Biochemist: A phenylalanine in a target loop stands out at this site, among mostly aliphatic and polar neighbours. The target is the sensor domain of a LacI/GalR-like transcriptional regulator from Bacteroidota.

Its sequence is: MVFFDRTISELPASKVKIDDYTKAFFMVERMISSGRKQIAHLVGPSHIQNAFERKRGYRDALEKFRIPYRPEYEVNAGVDFAGGERAIEQLLSRGITFDAIFCFTEMSALGAKSHLQKHRIKIPEEVAIACISGTNLCALVHPSITAVEQPVKRMAKEASRLIIQKLENPESPDKTIVLEAETICRESI

The starting minibinder is: SDEDEDEEVFIAEKPSFRVEVTIKREGGKYKIELSDGYGEIAEVPRKFESYKRAKKIMKLFLRIIS

Backbone model:
């Protein structure tokens, strides 16, 4: 029984994902190309693979433009609104100057936006904001938030199909499906 | 209460996007549905005999979506 449950949880599994590295790289590159030079990164949970991939994209975009990587510009914001608020508080308490933030999720971006506005920091005029995992909420706030939108419906459908295939044929090979994600540019950059 | 009141909601947060996962009891079996907070976006097209099995499948589903 225990061995059975651990075997299921420990086996390689199929994946349905976006290209986290490339989307992070191009988002940070877009910020740099718009004139930002001191880009903070609100990092997702350290043990999650897509957070690691987005961190690589951030660092490689900085390197491409010869902007030095500085660890104090990365703050763990988790995935929620409160994490975004705390991350901005941490950045401000460090006394570092930043002109953009790249956020792991829409919720951490909204928390960051809210906290910056409490400090009367203008977006995008003083600090640009962008995130991955945007939804319609990014369009409905002011300023509206530039985001990579994951194709959630397609991802859910593909995952459902893969689960059914595995249930019907346990010998079927695991698959990784990479889906295209759209970057939607809005007012926050 | 009656069988319709035995529906269970299990909300799971994905680090890279928001999704709610619901396990509902229907006709003595368990159904898995996904929502983005605005409406249903997908469902697993299969019902399960027990809540324990449905929950294991839901966890696998969340691992597959990265």
């Amino acid at each position: 029984m225990v061995f059975f449950d651990r075997t299921i949880s420990e086996l390689p599994a199929s994946k349905v994902k976006i290209d986290d590295y490339t989307k992070a790289f191009f988002m940070v590159e877009r910020m740099i190309s718009s004139g930002r030079k001191q880009i903070a990164h609100l990092v997702g949970p350290s043990h999650i693979q897509n957070a690691f991939e987005r961190k690589r994209g951030y660092r490689d975009a900085l390197e491409k433009f010869r902007i030095p990587y500085r660890p104090e510009y990365e703050v763990n914001a988790g995935v929620d609104f409160a994490g975004g608020e705390r991350a901005i508080e941490q950045l401000l308490s460090r006394g570092i100057t930043f002109d953009a933030i790249f956020c792991f999720t829409e919720m951490s971006a909204l928390g960051a936006k809210s906290h910056l506005q409490k400090h009367r920091i203008k977006i995008p005029e003083e600090v640009a904001i962008a995130c991955i995992s945007g939804t319609n909420l990014c369009a409905l706030v002011h300023p509206s938030i530039t985001a990579v939108e994951q194709p959630v419906k397609r991802m859910a459908k593909e995952a459902s199909r893969l689960i059914i295939q595995k249930l019907e044929n346990p010998e079927s090979p695991d698959k990784t499906i990479v889906l295209e994600a759209e970057t939607i540019c809005r007012e926050s950059i | 209460s009656d069988e319709d009141e035995d529906e269970e909601v299990f909300i799971a947060e994905k680090p890279s996007f928001r999704v709610e996962v619901t396990i509902k009891r229907e006709g003595g079996k368990y159904k898995i549905e996904l929502s983005d907070g605005y409406g249903e976006i997908a469902e697993v097209p299969r019902k399960f005999e027990s809540y324990k099995r449905a929950k294991k499948i839901m966890k696998l589903f969340l691992r597959i979506i990265s």

Structural biologist: Every structure and outcome here is a prediction, with no measured affinity behind it.

Biochemist: All the mutations are in the binder. What does phenylalanine 48 to aspartate do?

Structural biologist: The predicted effect is negative. Phe48, in a loop, rests against the target's Leu167, and with aspartate the binder has no reliable pose. A carboxylate is probably a poor partner for that hydrocarbon surface.

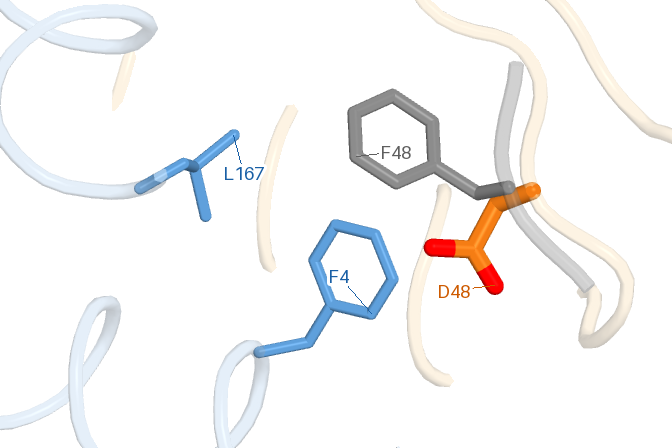
Phenylalanine 48 to aspartate near target Phe4 and Leu167, with the old side chain gray, the new one orange and target residues blue. Each close-up shows one of several predicted models, with close polar atoms joined by dashes; the text follows the consensus of the predictions, so the two can differ.

Biochemist: What about phenylalanine 17 to glutamine, isoleucine 41 to glutamate and isoleucine 57 to valine?

Structural biologist: The design ranks about the same. Loop position 17 trades packing against target Val152 and Met155 for hydrogen bonds to Gln150. Glu41 only grazes target Lys153, and Val57 loosens its hold on Leu167. Binder Arg18 gains a salt bridge to target Glu106, so polar gains may offset lost packing.

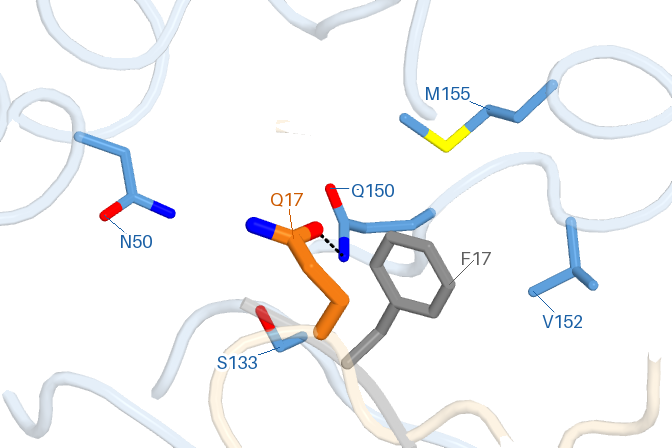
Phenylalanine 17 to glutamine, with target Gln150, Val152 and Met155.

Biochemist: And proline 15 to isoleucine?

Structural biologist: Predicted affinity is essentially unchanged. The loop proline lies against target Ile48 and Phe104, whereas isoleucine just brushes Val79. That packing seems dispensable.

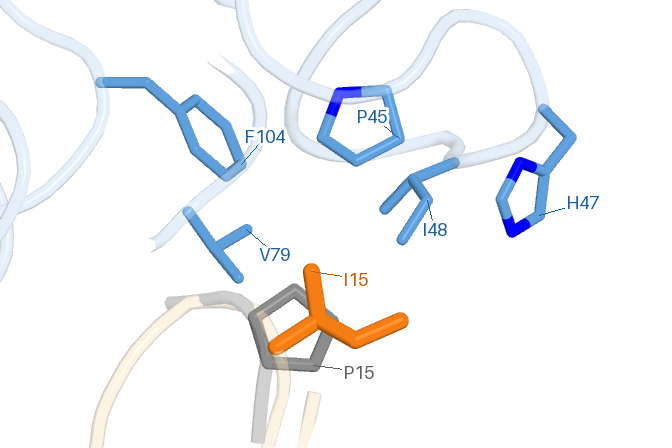
Proline 15 to isoleucine, with target Ile48, Val79 and Phe104.

Biochemist: Suppose a step combines arginine 18 to proline, alanine 42 to serine and glutamate 43 to methionine?

Structural biologist: The predicted effect is neutral. Among these strand positions, Pro18 gains contact with target Thr135, while Ser42 loses Ala156. Met43 keeps the hydrogen bond to target Ser160, which uses the binder's backbone and needs no glutamate.

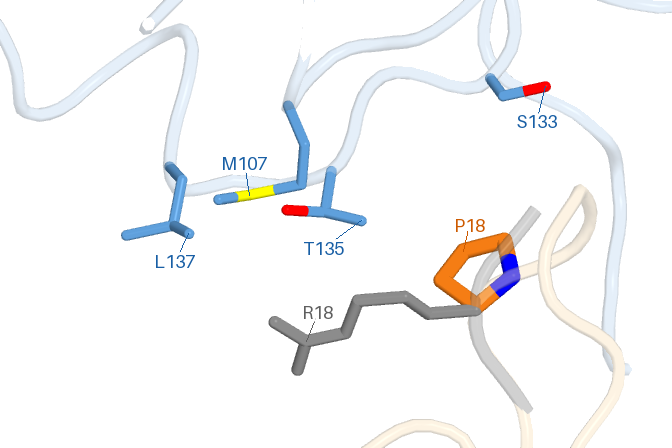
Arginine 18 to proline, with target Met107, Ser133, Thr135 and Leu137.

Biochemist: How do phenylalanine 17 to alanine and proline 45 to leucine fare?

Structural biologist: The ranking holds level. Ala17 hardly reaches target Val152, and Leu45 only skims Ile164, where proline sits snugly. Binder Arg18 again pairs with target Glu106, perhaps compensating. The starting design remains the running best.

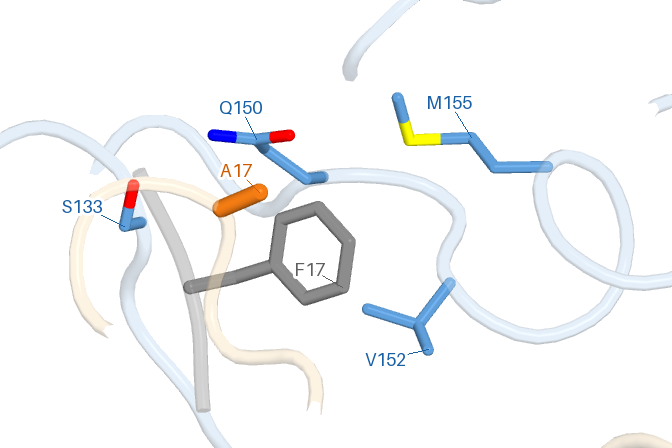
Phenylalanine 17 to alanine, with target Gln150, Val152 and Met155.

Biochemist: What happens with arginine 53 to phenylalanine?

Structural biologist: The modelled interface improves. From the binder's helix, arginine makes only glancing contact with target Leu167, but phenylalanine settles against Phe4, Ile8 and Leu167. Binder Ile57 and Leu60 also gain packing, on target Ile163 and Ile8 respectively. A nonpolar ring plausibly covers this greasy patch better than a charged group does. This becomes the running best.

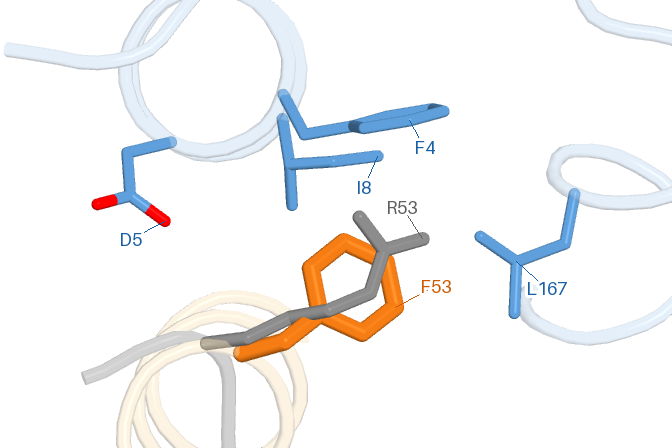
Arginine 53 to phenylalanine, with target Phe4, Ile8 and Leu167.

Biochemist: From there, serine 16 to histidine with phenylalanine 17 to leucine?

Structural biologist: The pair is predicted to stabilize the complex. Position 16 exchanges a backbone hydrogen bond to target Ser133 for packing against Phe104. Leu17 keeps target Gln150 and Val152 but lets go of Met155, and binder Arg18 now leans on target Met107. Contact between the histidine and phenylalanine rings may help, though neither mutation is tested alone. Both carry forward.

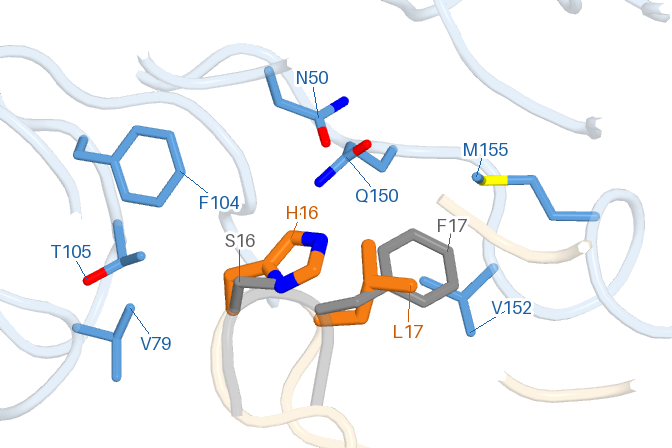
Serine 16 to histidine and phenylalanine 17 to leucine, with target Phe104, Gln150, Val152 and Met155.

Biochemist: Take phenylalanine 61 to valine, arginine 63 to alanine and serine 66 to glutamine.

Structural biologist: Predicted affinity stays about level. In the helix, Phe61 spans target Ala156, Ala159, Ser160 and Ile163, while valine reaches only Ile163. Ala63 gives up arginine's contacts, including hydrogen bonds to the backbone of target Ile8 and Leu11. Terminal Gln66 keeps its backbone bonds and adds packing on target Lys15. Gains and losses may cancel, and none of these mutations is kept.

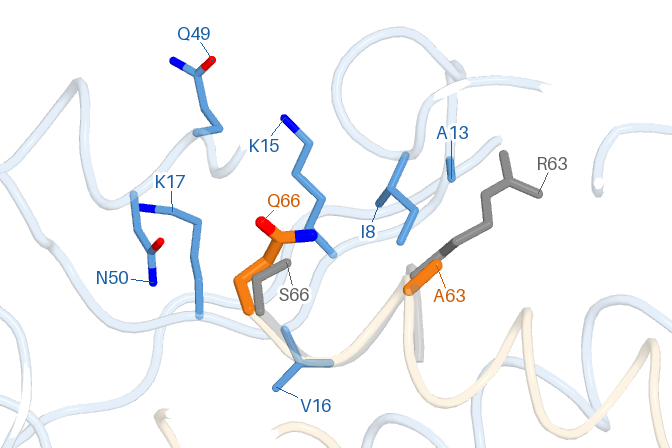
Serine 66 to glutamine and arginine 63 to alanine, with target Ile8, Ala13, Lys15, Val16 and Asn50.

Biochemist: And isoleucine 64 to alanine?

Structural biologist: The modelled interface deteriorates. Ile64, in the binder's helix, fits between target Ser14, Lys15 and Val16 on one side and Ala159 and Ile163 on the other. Alanine retains only the backbone hydrogen bond to Val16, presumably leaving that pocket underfilled.

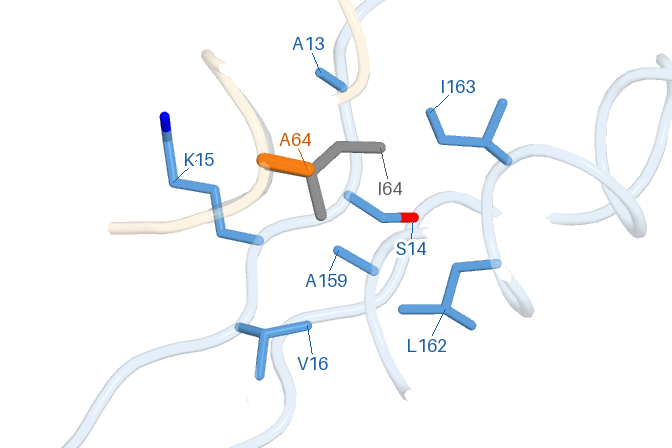
Isoleucine 64 to alanine, with target Ser14, Lys15, Val16, Ala159 and Ile163.

Biochemist: What if serine 50 to threonine accompanies isoleucine 64 to alanine?

Structural biologist: That also ranks worse than the running best. Neither residue at loop position 50 makes lasting contact with the target, and the same pocket packing disappears. Ala64 is the likely cause, since it is unfavorable alone.

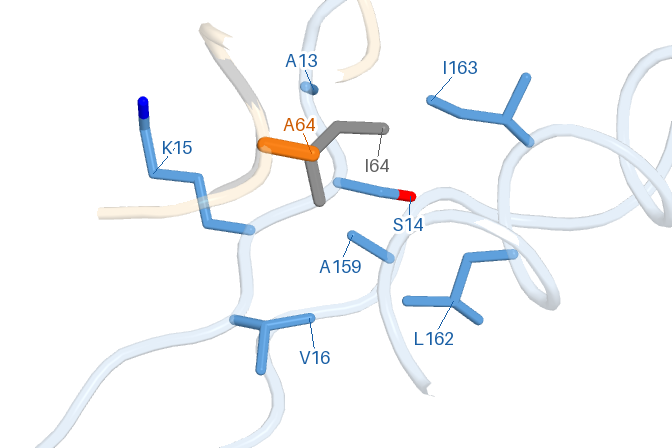
Isoleucine 64 to alanine, with target Val16, Ala159, Leu162 and Ile163.

Biochemist: Then arginine 46 to lysine with serine 50 to threonine?

Structural biologist: The modelled interface neither gains nor loses appreciably. Arg46, in a loop, touches target Leu167 and forms a salt bridge with Glu168. Lysine drops the bridge but lies along Ile164 and Leu167, and Thr50 again has no steady partner. The bridge appears optional.

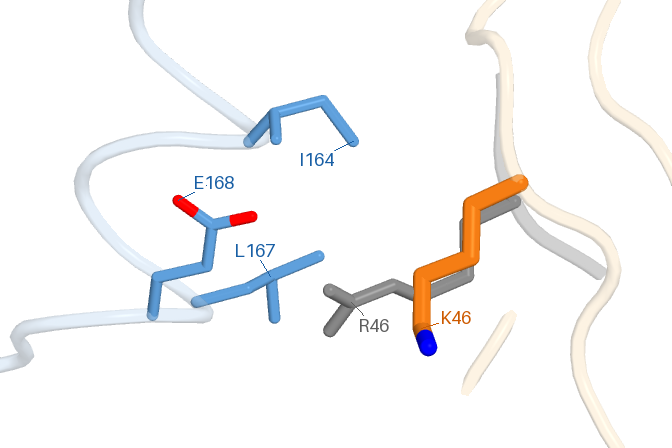
Arginine 46 to lysine, with target Ile164, Leu167 and Glu168.

Biochemist: Does glutamate 49 to lysine matter?

Structural biologist: Its predicted effect is negligible. Neither side chain engages the target from this loop, which probably explains why reversing the charge is tolerated.

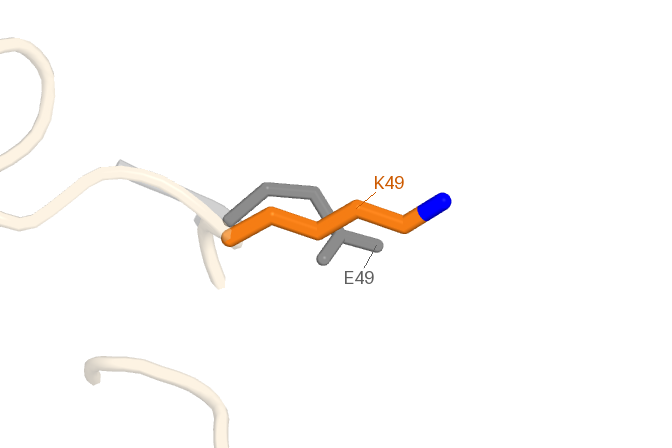
Glutamate 49 to lysine, with no target residue close enough to draw.

Biochemist: How about isoleucine 64 to leucine?

Structural biologist: It is predicted to destabilize the complex. Leucine still meets target Ser14, Ala159 and Ile163 and keeps the backbone bond, but it loses packing against Lys15 and Val16. The two side chains are the same size and branch differently, so shape seems to matter as well as bulk.

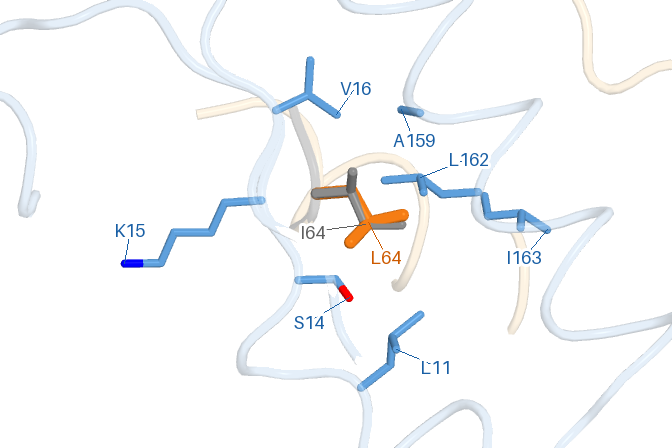
Isoleucine 64 to leucine, with target Ser14, Lys15, Val16, Ala159 and Ile163.

Biochemist: What comes of leucine 34 to valine, glutamate 49 to lysine and arginine 63 to alanine?

Structural biologist: Predicted affinity is higher, and this becomes the running best. Val34, on a strand, draws back from target Ala156, and Lys49 has no steady partner. Ala63 keeps a backbone hydrogen bond to target Lys15 but loses Ile8, Leu11 and Ala13. Binder Ala42 gains packing on target Lys157. These contacts don't readily explain the improvement, and no single mutation can take the credit.

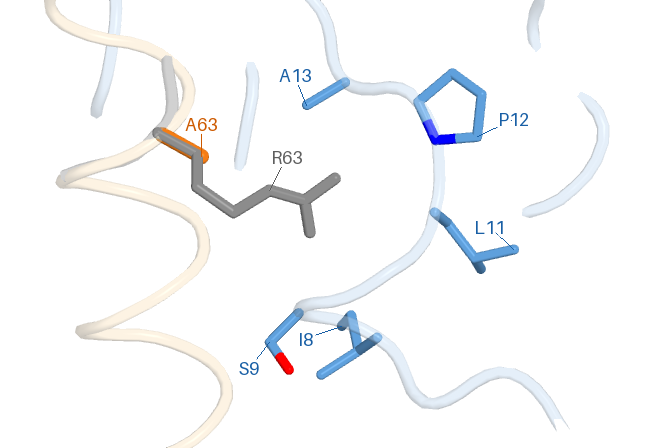
Arginine 63 to alanine, with target Ile8, Leu11 and Ala13.

Biochemist: And valine 19 to leucine with arginine 46 to lysine?

Structural biologist: The ranking hardly moves, so neither is kept. The longer Leu19 reaches from its strand to sit against target Val152. Lys46 loses the Glu168 bridge and only grazes target Ile164 and Leu167, so the two may balance.

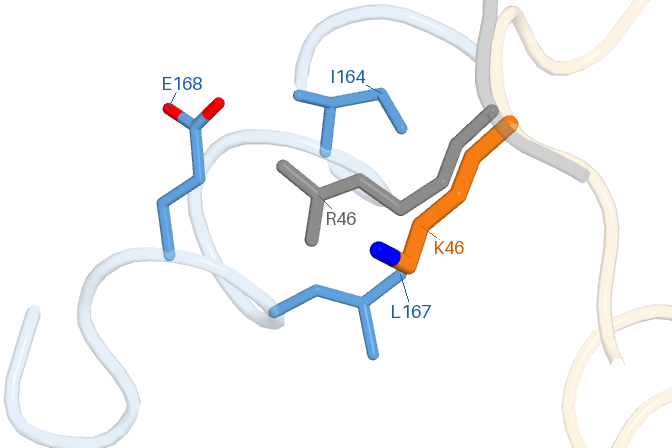
Arginine 46 to lysine, with target Ile164, Leu167 and Glu168.

Biochemist: Which design is best overall?

Structural biologist: The one carrying His16, Leu17, Val34, Lys49, Phe53 and Ala63. It ranks far better than the start, and its interface is confidently predicted.

Its sequence is: SDEDEDEEVFIAEKPHLRVEVTIKREGGKYKIEVSDGYGEIAEVPRKFKSYKFAKKIMKLFLAIIS

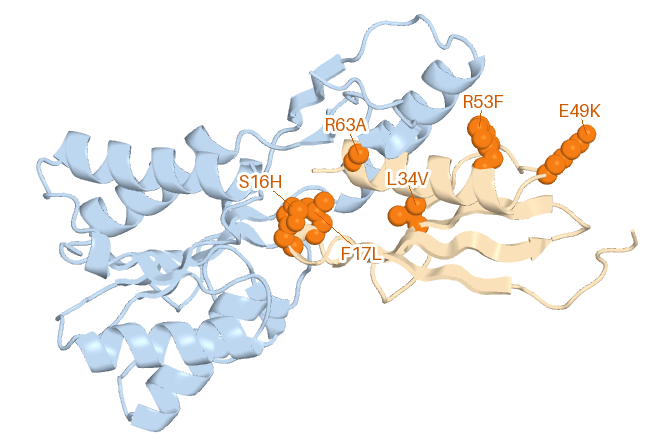
The final complex, with the target pale blue, the binder pale orange and side chains that differ from the start as orange spheres.

Biochemist: So what does this target want from a binder?

Structural biologist: The predictions favor nonpolar coverage of the target helix running from Val152 to Leu167. Binder Ile64 fills the pocket between that helix and target Val16, and Phe48 and Phe53 suit the patch around Leu167. Ile41, Ile57 and Phe61 add packing, though each is replaceable in the combinations tried. Histidine 16 and leucine 17 are favored as a pair, beside target Phe104 and Val152 respectively.

Backbone hydrogen bonds from binder positions 64 and 66 to target Val16 persist through side-chain changes, while positions 15, 46, 49 and 50 look tolerant. The models argue against aspartate at 48, and against shrinking or reshaping the isoleucine at 64.